The target, a VWFA domain-containing protein from the Terrabacteria group: MQLYHREVQAFQIPVPWLLGVTVDCTASISNRDFAIAKDQLIKFLVATHLRGRSLPGLPSDFVSVTAFKDRRNIFGPPQPLNVVKMDNESHVAALCQWVNNLRNDGGSTALYDAIKIASSELVAMDSYLPYQYLKLVLAITDGGDNNSNTRLQDLSYFLNSNLCLSVIGVGSSASSQLSSISRYATSTHSIGNFGDLYQAMTISLGVVIERQGLIQL

The starting minibinder: MRKGKITEADSVVAKKLVKYYLEFLRDELGENIASLEFEKDGKEYRATAIFDDETNEETLTIEKIS

In silico complex, binder last:
């Protein structure tokens, strides 16, 4: 018997990432749970930055974070942090600062609109990249969409695109959303609480990398 | 020139970053010390996190370096 492996296995795979993370900022999430969620996301961003140090020669990852509430409150950090080149340590820290300052005061949940906006950020950035990146929107929600102009069936875009979708649902209130969105997503993950979010994000990446055939060996 | 240090971060964020630096480095490289430098209000600081294998304790410190 030999072997450990951890949720950080995805961070060791030499495939560069172009990620769009959407973060649910609704008031249904308690202040304590939202603080945990922000810390878990910051941990993930740090790991993404640091993996470049352990994989010499790997092109930098790119990450965009989109916070969402209702359809009139979907936003990311201002330029140049709208898509962060993850080998830039000062931009990573500024992104983490921005995440740390997010507030969970939203009254509605515009999940599909957030996914669409995050997708648009990645498509725009992808046009400048000289290599084939893993392209993934990673959506985090504690409930279901109730406020988007984008319809569920509009997510069929992901079925014929090299841009993948993964959704992490937190708590029992997200179960119906995960079920309805699963046909458009490369992966869905249900977790009981935000303390498992870092691990769920790492597993989601690993599943997508594997399903896209990017792991050989 | 904007490499080598983190601008406009406060000590709360710097402590979180270096803590997670340490966790990653311990898990992936077996290293027990992490540091980063950051700038706040035109002054430079260093955050350091150290894990002691004998006591199983983590310490985080911030020191002004300029």
């Amino acid at each position: 018997m030999q072997l450990y492996h951890r949720e950080v296995q995805a961070f060791q795979i030499p495939v560069p990432w172009l990620l769009g993370v959407t973060v649910d900022c609704t008031a249904s999430i308690s202040n304590r749970d939202f603080a945990i969620a922000k810390d878990q996301l910051i941990k993930f961003l740090v790991a993404t930055h640091l993996r470049g140090r352990s994989l010499p020669g790997l092109p930098s990852d790119f990450v965009s974070v989109t916070a969402f509430k209702d359809r009139r409150n979907i936003f990311g950090p201002p330029q140049p942090l709208n898509v962060v080149k993850m080998d830039n340590e000062s931009h990573v820290a500024a992104l983490c600062q921005w995440v740390n300052n997010l507030r969970n005061d939203g009254g509605s949940t515009a999940l599909y609109d957030a996914i669409k906006i995050a997708s648009s950020e990645l498509v725009a950035m992808d046009s400048y990249l000289p290599y084939q990146y893993l392209k993934l929107v990673l959506a985090i929600t504690d409930g279901g969409d109730n406020n988007s102009n984008t319809r569920l069936q509009d997510l069929s875009y992901f079925l014929n695109s090299n841009l993948c979708l993964s959704v992490i649902g937190v708590g029992s209130s997200a179960s119906s959303q995960l079920s309805s969105i699963s046909r458009y997503a490369t992966s869905t993950h249900s977790i009981g609480n935000f303390g498992d979010l870092y691990q769920a994000m790492t597993i989601s990446l690993g599943v997508v990398i594997e399903r896209q055939g990017l792991i050989q060996l | 020139m904007r490499k080598g240090k983190i601008t406009e971060a406060d000590s709360v964020v710097a402590k979180k970053l270096v803590k997670y630096y340490l966790e990653f480095l311990r898990d992936e490289l077996g290293e027990n010390i992490a540091s980063l430098e950051f700038e706040k209000d035109g002054k430079e600081y260093r955050a350091t996190a150290i894990f002691d294998d004998e006591t199983n304790e983590e310490t985080l410190t911030i020191e002004k370096i300029s």

The site is a helical surface of the target, where nonpolar residues such as Val46, Leu50 and Ala93 lie among charged and polar ones such as Asp39, Lys43 and Gln97. The binder meets it with its first helix and first strand. All structures and binding changes here are computed predictions, not observations. Each candidate carries substitutions in the binder and is compared with the working design, the best so far.

If the working design acquires Lys16Arg, which way does predicted binding move?

Sharply downward. On the binder's helix, Lys16 forms a salt bridge with target Asp39 and a hydrogen bond with target Asn100. With arginine, the binder cannot be placed reliably. The charge is unchanged, so the reach and shape of lysine probably matter too.

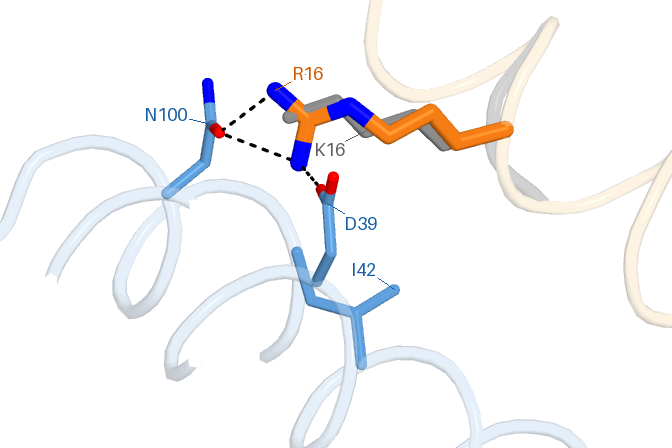
Lys16Arg, with the old side chain gray, the new one orange, and target Asp39, Ile42 and Asn100 blue. The close-ups each come from a single predicted structure, whose polar contacts are dashed; a bond that most other predictions lack is treated as absent in the text.

Does Tyr21Phe leave the target bound more firmly in the model?

No, far less firmly. This helix tyrosine rests against target Val46, His49 and Leu50 and hydrogen bonds to His49 and Glu89. Phenylalanine lacks only the hydroxyl, yet yields no trustworthy complex, which suggests that the polar tip helps anchor the ring.

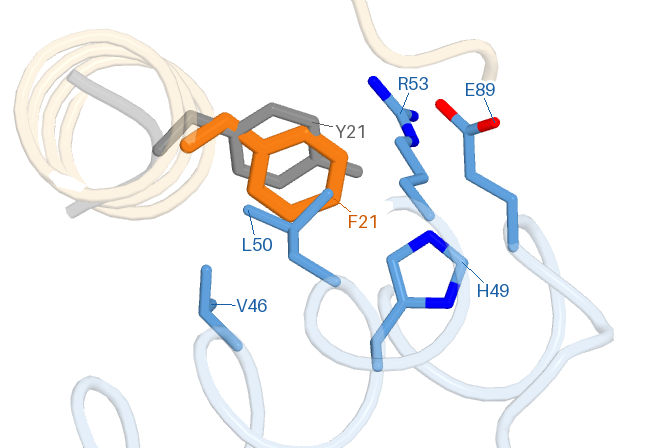
Tyr21Phe beside target Val46, His49, Leu50 and Glu89.

Does Lys5Val push predicted affinity up or down?

Neither, it seems, so lysine stays. It sits in a binder loop and only grazes target Ser90, while valine makes no lasting contact. A hydrogen bond appears between binder Asp10 and target Gln97, without evident benefit.

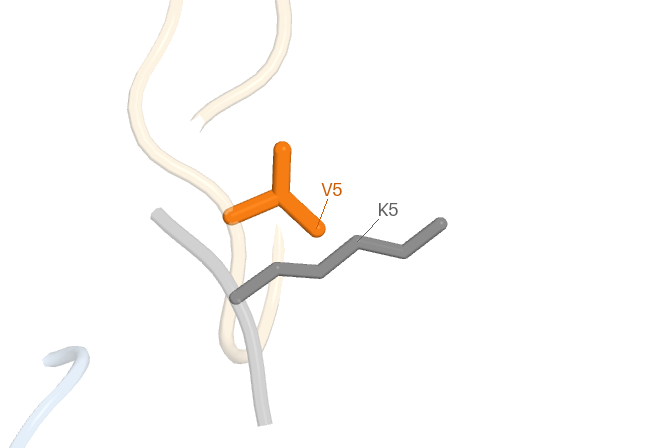
Lys5Val, with the old binder laid onto the new pose and no target residue near enough to draw.

Is Val13Ser expected to raise, lower or preserve binding?

To preserve it, roughly, and valine is retained. From the binder's helix, Val13 leans on target Gln97 and Asn100, whereas the smaller, polar serine just brushes Gln97. Valine's packing against these polar neighbors apparently contributes little.

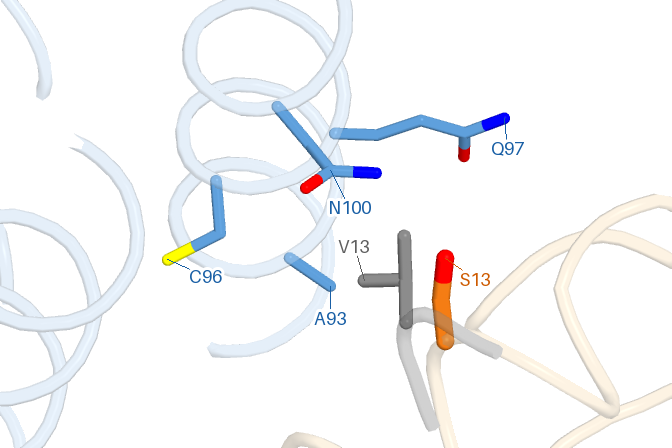
Val13Ser near target Ala93, Cys96, Gln97 and Asn100.

In what direction, if any, do Ile6Tyr and Lys16Tyr together move computed binding?

Far downward. Ile6, on the binder's strand, fits against target Glu89, Ser90 and Ala93, and tyrosine may be too bulky there. Tyrosine at position 16 cannot keep the salt bridge to target Asp39. The candidate has no dependable placement, and either substitution could be responsible.

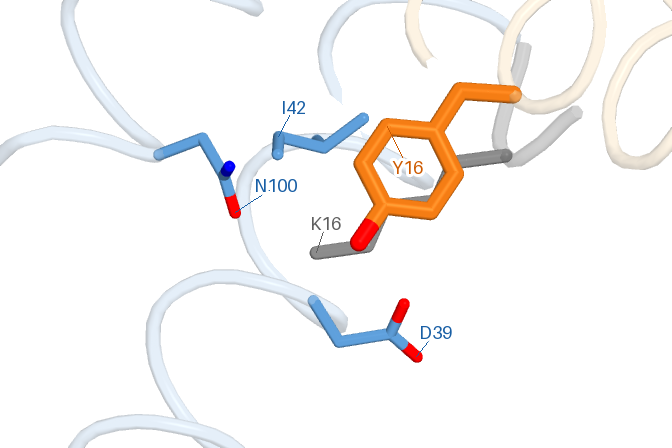
Lys16Tyr facing target Asp39, Ile42 and Asn100.

Does Leu17Phe strengthen or weaken the modelled complex?

It weakens it. Binder Leu17 extends from the helix onto target Ala93 and Cys96, and with phenylalanine the docking becomes uncertain. Small residues like these let helices approach closely, perhaps leaving too little room for a rigid ring.

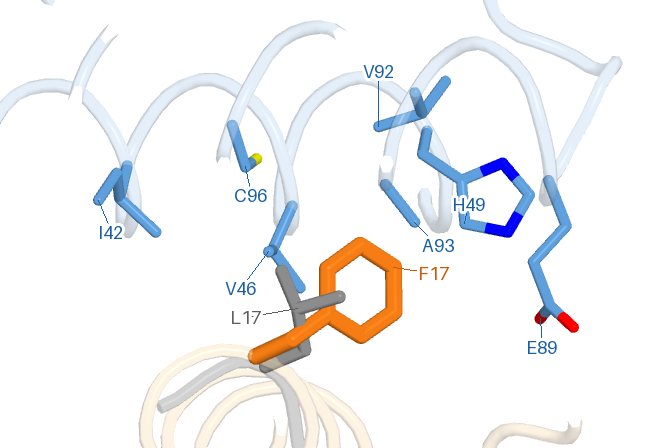
Leu17Phe among target Ile42, Val46, Ala93 and Cys96.

Suppose the working design takes on Tyr21Trp: where does predicted binding go?

Steeply down. No convincing arrangement replaces the tyrosine's hydrogen bonds to target His49 and Glu89. Tryptophan is larger and carries its donor elsewhere. Since phenylalanine also fares badly, the position seems to need tyrosine's particular pairing of ring and hydroxyl.

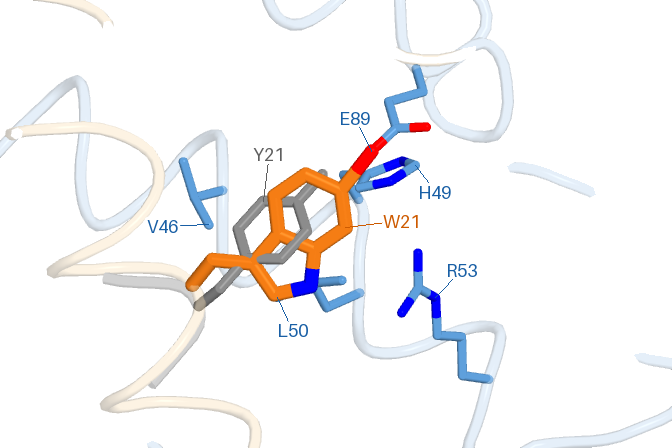
Tyr21Trp beside target Val46, His49, Leu50 and Glu89.

Is the target predicted to be held more tightly with Phe24Leu?

No, much more loosely. Phe24, on the binder's helix, nestles among target Phe11, Ala47, Leu50 and Arg51. Leucine leaves the model unsure where the binder sits. Although still nonpolar, it probably cannot cover this patch as a broad, flat ring does.

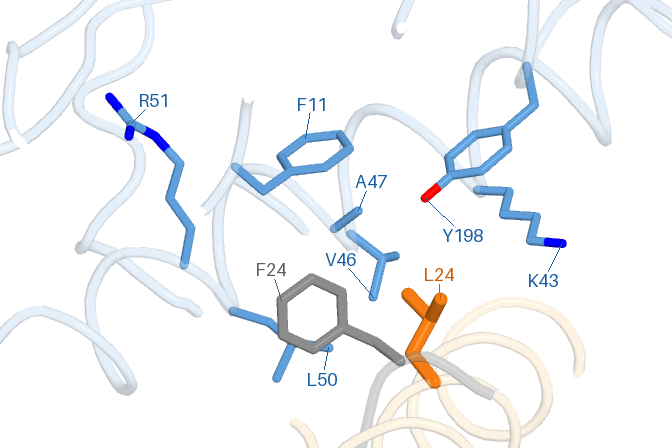
Phe24Leu amid target Phe11, Ala47, Leu50 and Arg51.

Does Glu23Pro send computed affinity up or down?

Down, by a wide margin. Binder Glu23 forms a salt bridge with target Lys43, and the proline candidate finds no clear binding position. Proline removes the charge and lacks the backbone hydrogen bond donor that a helix relies on, so either effect could contribute.

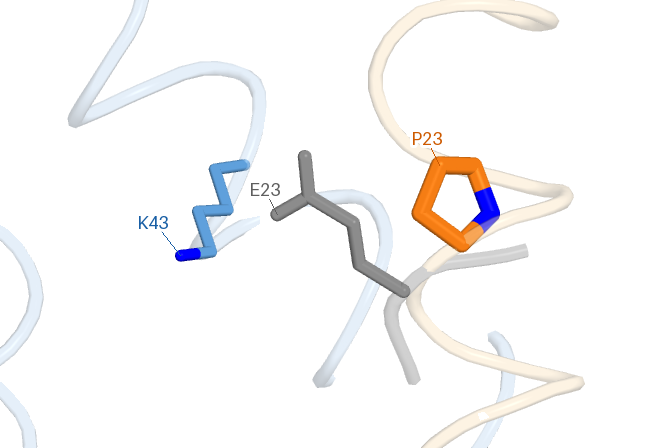
Glu23Pro opposite target Lys43.

Do Lys3His and Leu17Lys raise, lower or preserve predicted binding?

They lower it greatly. Lys3, in a binder loop, only skims target Glu89, while binder Leu17 covers target Ala93 and Cys96. Burying a charge in that nonpolar contact is the likelier problem, though the bound structure is uncertain and neither substitution is tested alone.

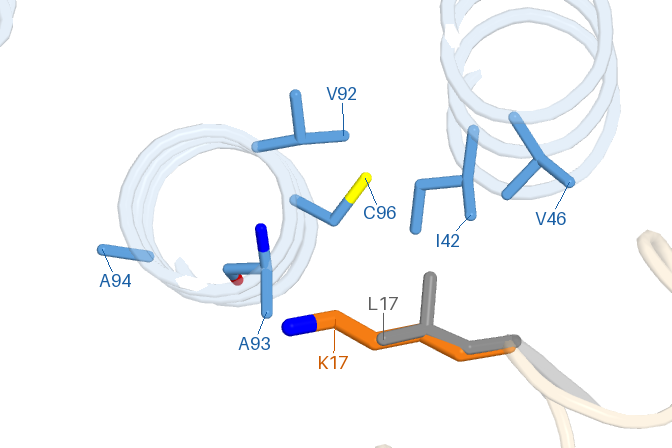
Leu17Lys laid onto the earlier design's pose, near target Val46, Ala93 and Cys96.

Which way, if any, do Lys16Thr and Asp27Gln shift modelled binding?

A long way down. Both lie on the binder's helix, where Asp27 has no regular partner on the target. Threonine is neutral and probably too short to reach target Asp39 and Asn100 as lysine does. That would fit the other results at position 16, but no reliable structure confirms it, and Asp27Gln may share the blame.

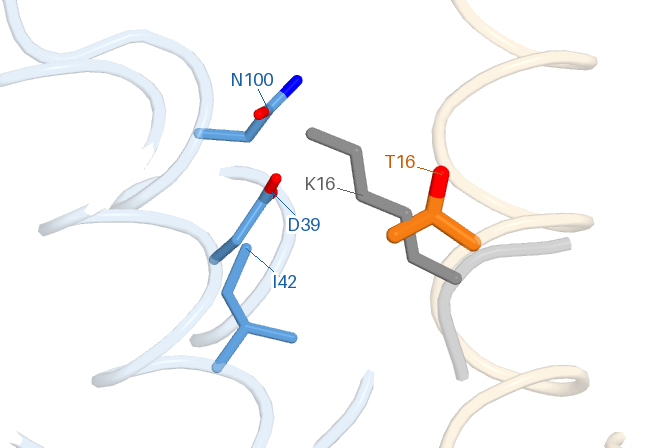
Lys16Thr facing target Asp39, Ile42 and Asn100.

Is the predicted complex stronger or weaker with Tyr20Trp?

Much weaker. Tyr20, in the middle of the binder's helix, lies across target Ile42, Lys43 and Val46. With tryptophan the model settles on no credible fit, possibly because the double ring is too wide for that space.

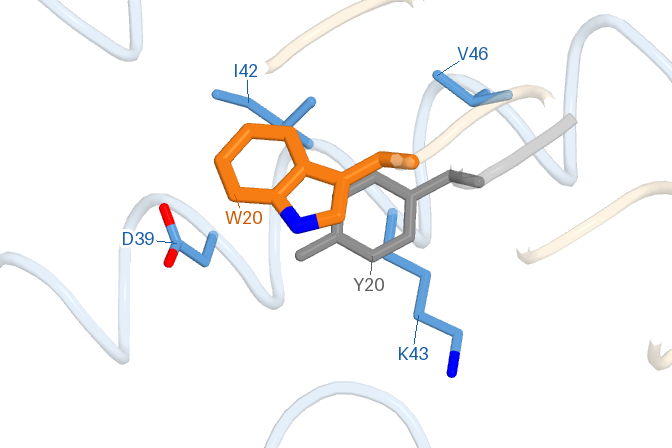
Tyr20Trp against target Asp39, Ile42, Lys43 and Val46.

If the working design acquires both Lys16Tyr and Phe24Val, how does computed binding respond?

It falls heavily. The pair removes the charge that meets target Asp39 and the ring that meets target Phe11 and Leu50, and the binder's placement becomes doubtful. Other substitutions are costly at each position alone, so both plausibly contribute.

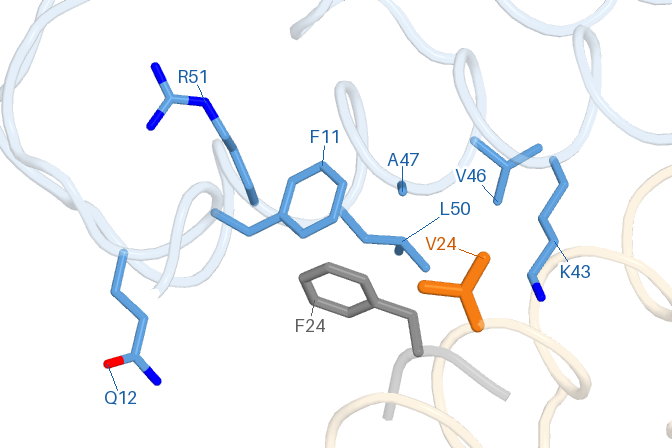
Phe24Val amid target Phe11, Ala47, Leu50 and Arg51.

Do Arg2Pro and Leu17Asp give a firmer predicted hold on the target?

No, a far weaker one. Binder Arg2, in a loop, has only a glancing contact with target Ser90. Suspicion therefore falls on aspartate, which would be costly to strip of water beside target Ala93 and Cys96. No well-defined complex emerges, however, and an effect of proline cannot be excluded.

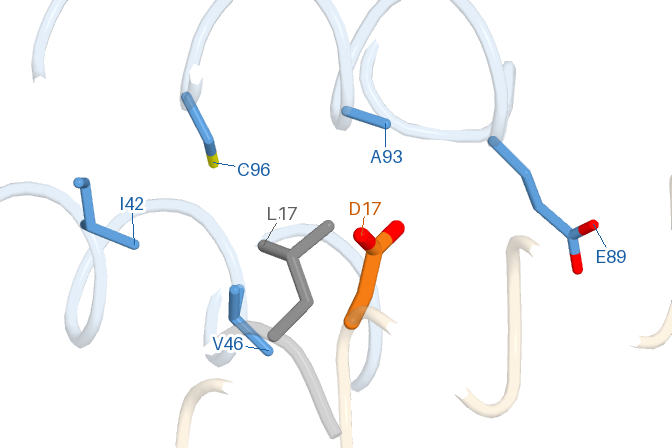
Leu17Asp near target Val46, Glu89, Ala93 and Cys96.

Does Glu28Phe push modelled affinity up or down?

Up, and this candidate becomes the working design. Near the end of the binder's helix, glutamate hydrogen bonds to target Gln12, whereas phenylalanine lies against target Gln9 and Gln12. Glutamines offer methylene groups and flat amides for a ring to rest on, which may be worth more than a hydrogen bond that competes with water.

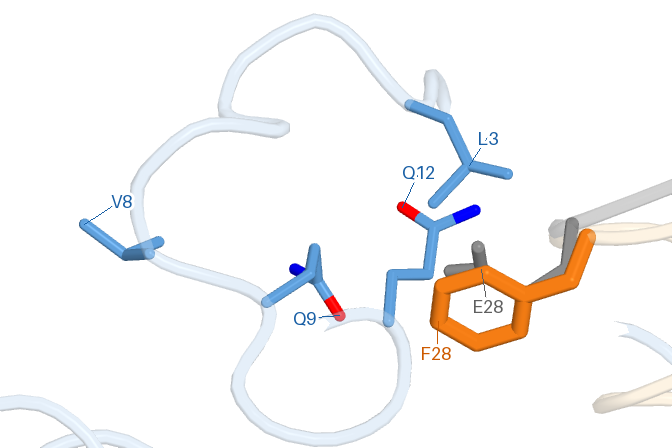
Glu28Phe beside target Val8, Gln9 and Gln12.

Are Val13Ile and Phe28Trp expected to raise, lower or preserve binding?

To raise it, and both are carried forward. The binder shifts, and tryptophan meets target Phe11, Ala47, Leu50 and Arg51 in place of Gln9 and Gln12. Isoleucine keeps valine's contact with target Asn100 but not Gln97.

Elsewhere, binder Lys16 and Tyr20 press against target Asp39, with Tyr20 adding a hydrogen bond to it. Binder Phe24 gives up target Phe11 and Arg51, and binder Ile6 leaves target Ala93. The larger ring may drive the gain, but its effect cannot be separated from isoleucine's.

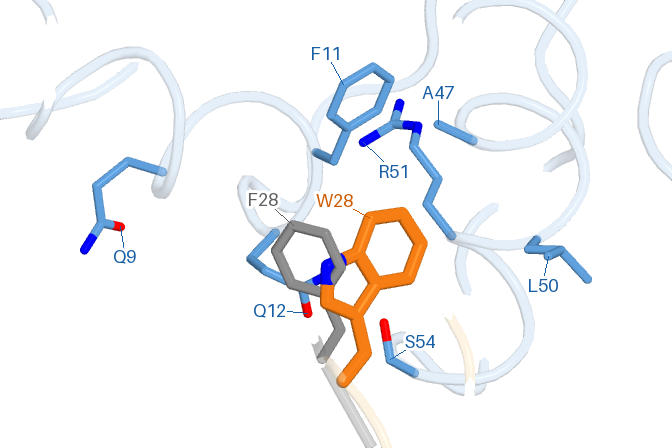
Phe28Trp with target Phe11, Gln12, Ala47, Leu50 and Arg51.

In what direction, if any, does Glu8Met move predicted binding?

Upward, so methionine joins the working design. Glutamate on the binder's strand has no stable contact, while methionine's flexible, nonpolar chain lies along target Gln97. Binder Ile6 also settles against target Glu89, Ser90 and Ala93, suggesting a better seated strand. This apparently outweighs losing binder Tyr20's hydrogen bond to target Asp39 and binder Tyr21's packing against target His49 and Glu89.

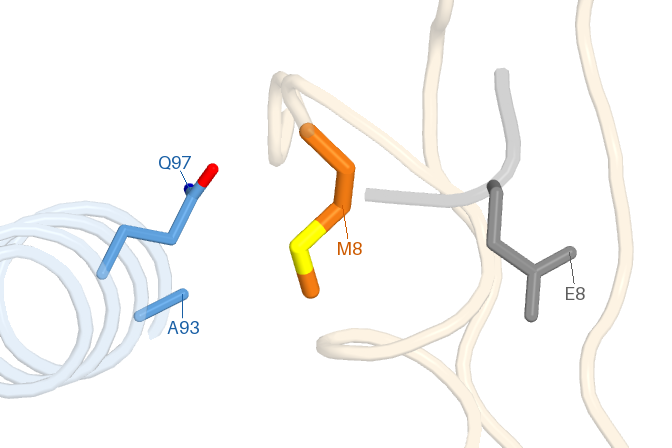
Glu8Met near target Ala93 and Gln97, with the old binder laid onto the new pose.

Does Thr7Ser strengthen or weaken the computed complex?

Neither appreciably, so threonine stays. This strand residue hydrogen bonds to target Gln97 through its backbone in both versions, which probably makes the methyl group dispensable. Binder Lys16, Tyr20 and Phe24 gain contacts with target Ile42, Asp39 and Lys43 respectively, and Phe24 loses target Arg51, to little net effect.

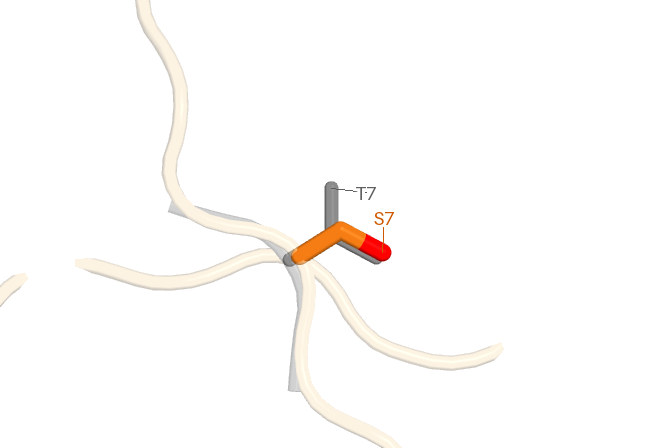
Thr7Ser, with no target residue near enough to draw.

Which design comes out best overall?

The one carrying Glu8Met, Val13Ile and Glu28Trp, the last reached through phenylalanine. It is predicted to bind far better than the start, with a confidently modelled interface.

Its sequence: MRKGKITMADSVIAKKLVKYYLEFLRDWLGENIASLEFEKDGKEYRATAIFDDETNEETLTIEKIS

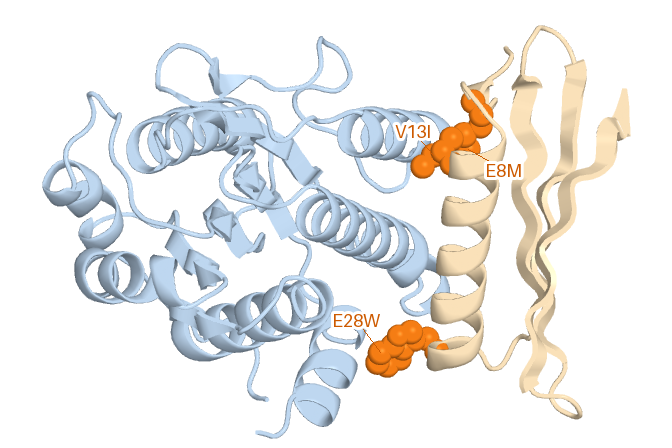
The whole final complex, with the target pale blue, the binder pale orange and the side chains that differ from the start as orange spheres.

What does this target want from a binder?

The predictions favor a helix with a closely fitted core: leucine at 17 against target Ala93 and Cys96, tyrosine at 20 across target Ile42, Lys43 and Val46, tyrosine at 21 with a hydrogen bond to target Glu89, and phenylalanine at 24 by target Phe11 and Leu50. Alongside, they favor lysine at 16 for target Asp39 and Asn100. Glutamate at 23 pairs with target Lys43, though only proline is tried in its place.

At the edges, the predictions favor methionine at 8 against target Gln97 and an aromatic residue at 28, best as tryptophan accompanied by isoleucine at 13. That tryptophan's partners vary between models, and in the final complex they are target Val8 and Gln12. Binder positions 5, 7 and 13 tolerate the substitutions tried. The predictions argue against resizing core side chains, removing the hydroxyl at 21, replacing the lysine at 16 even with arginine, putting proline in the helix and, judging from paired substitutions, placing a charge at 17.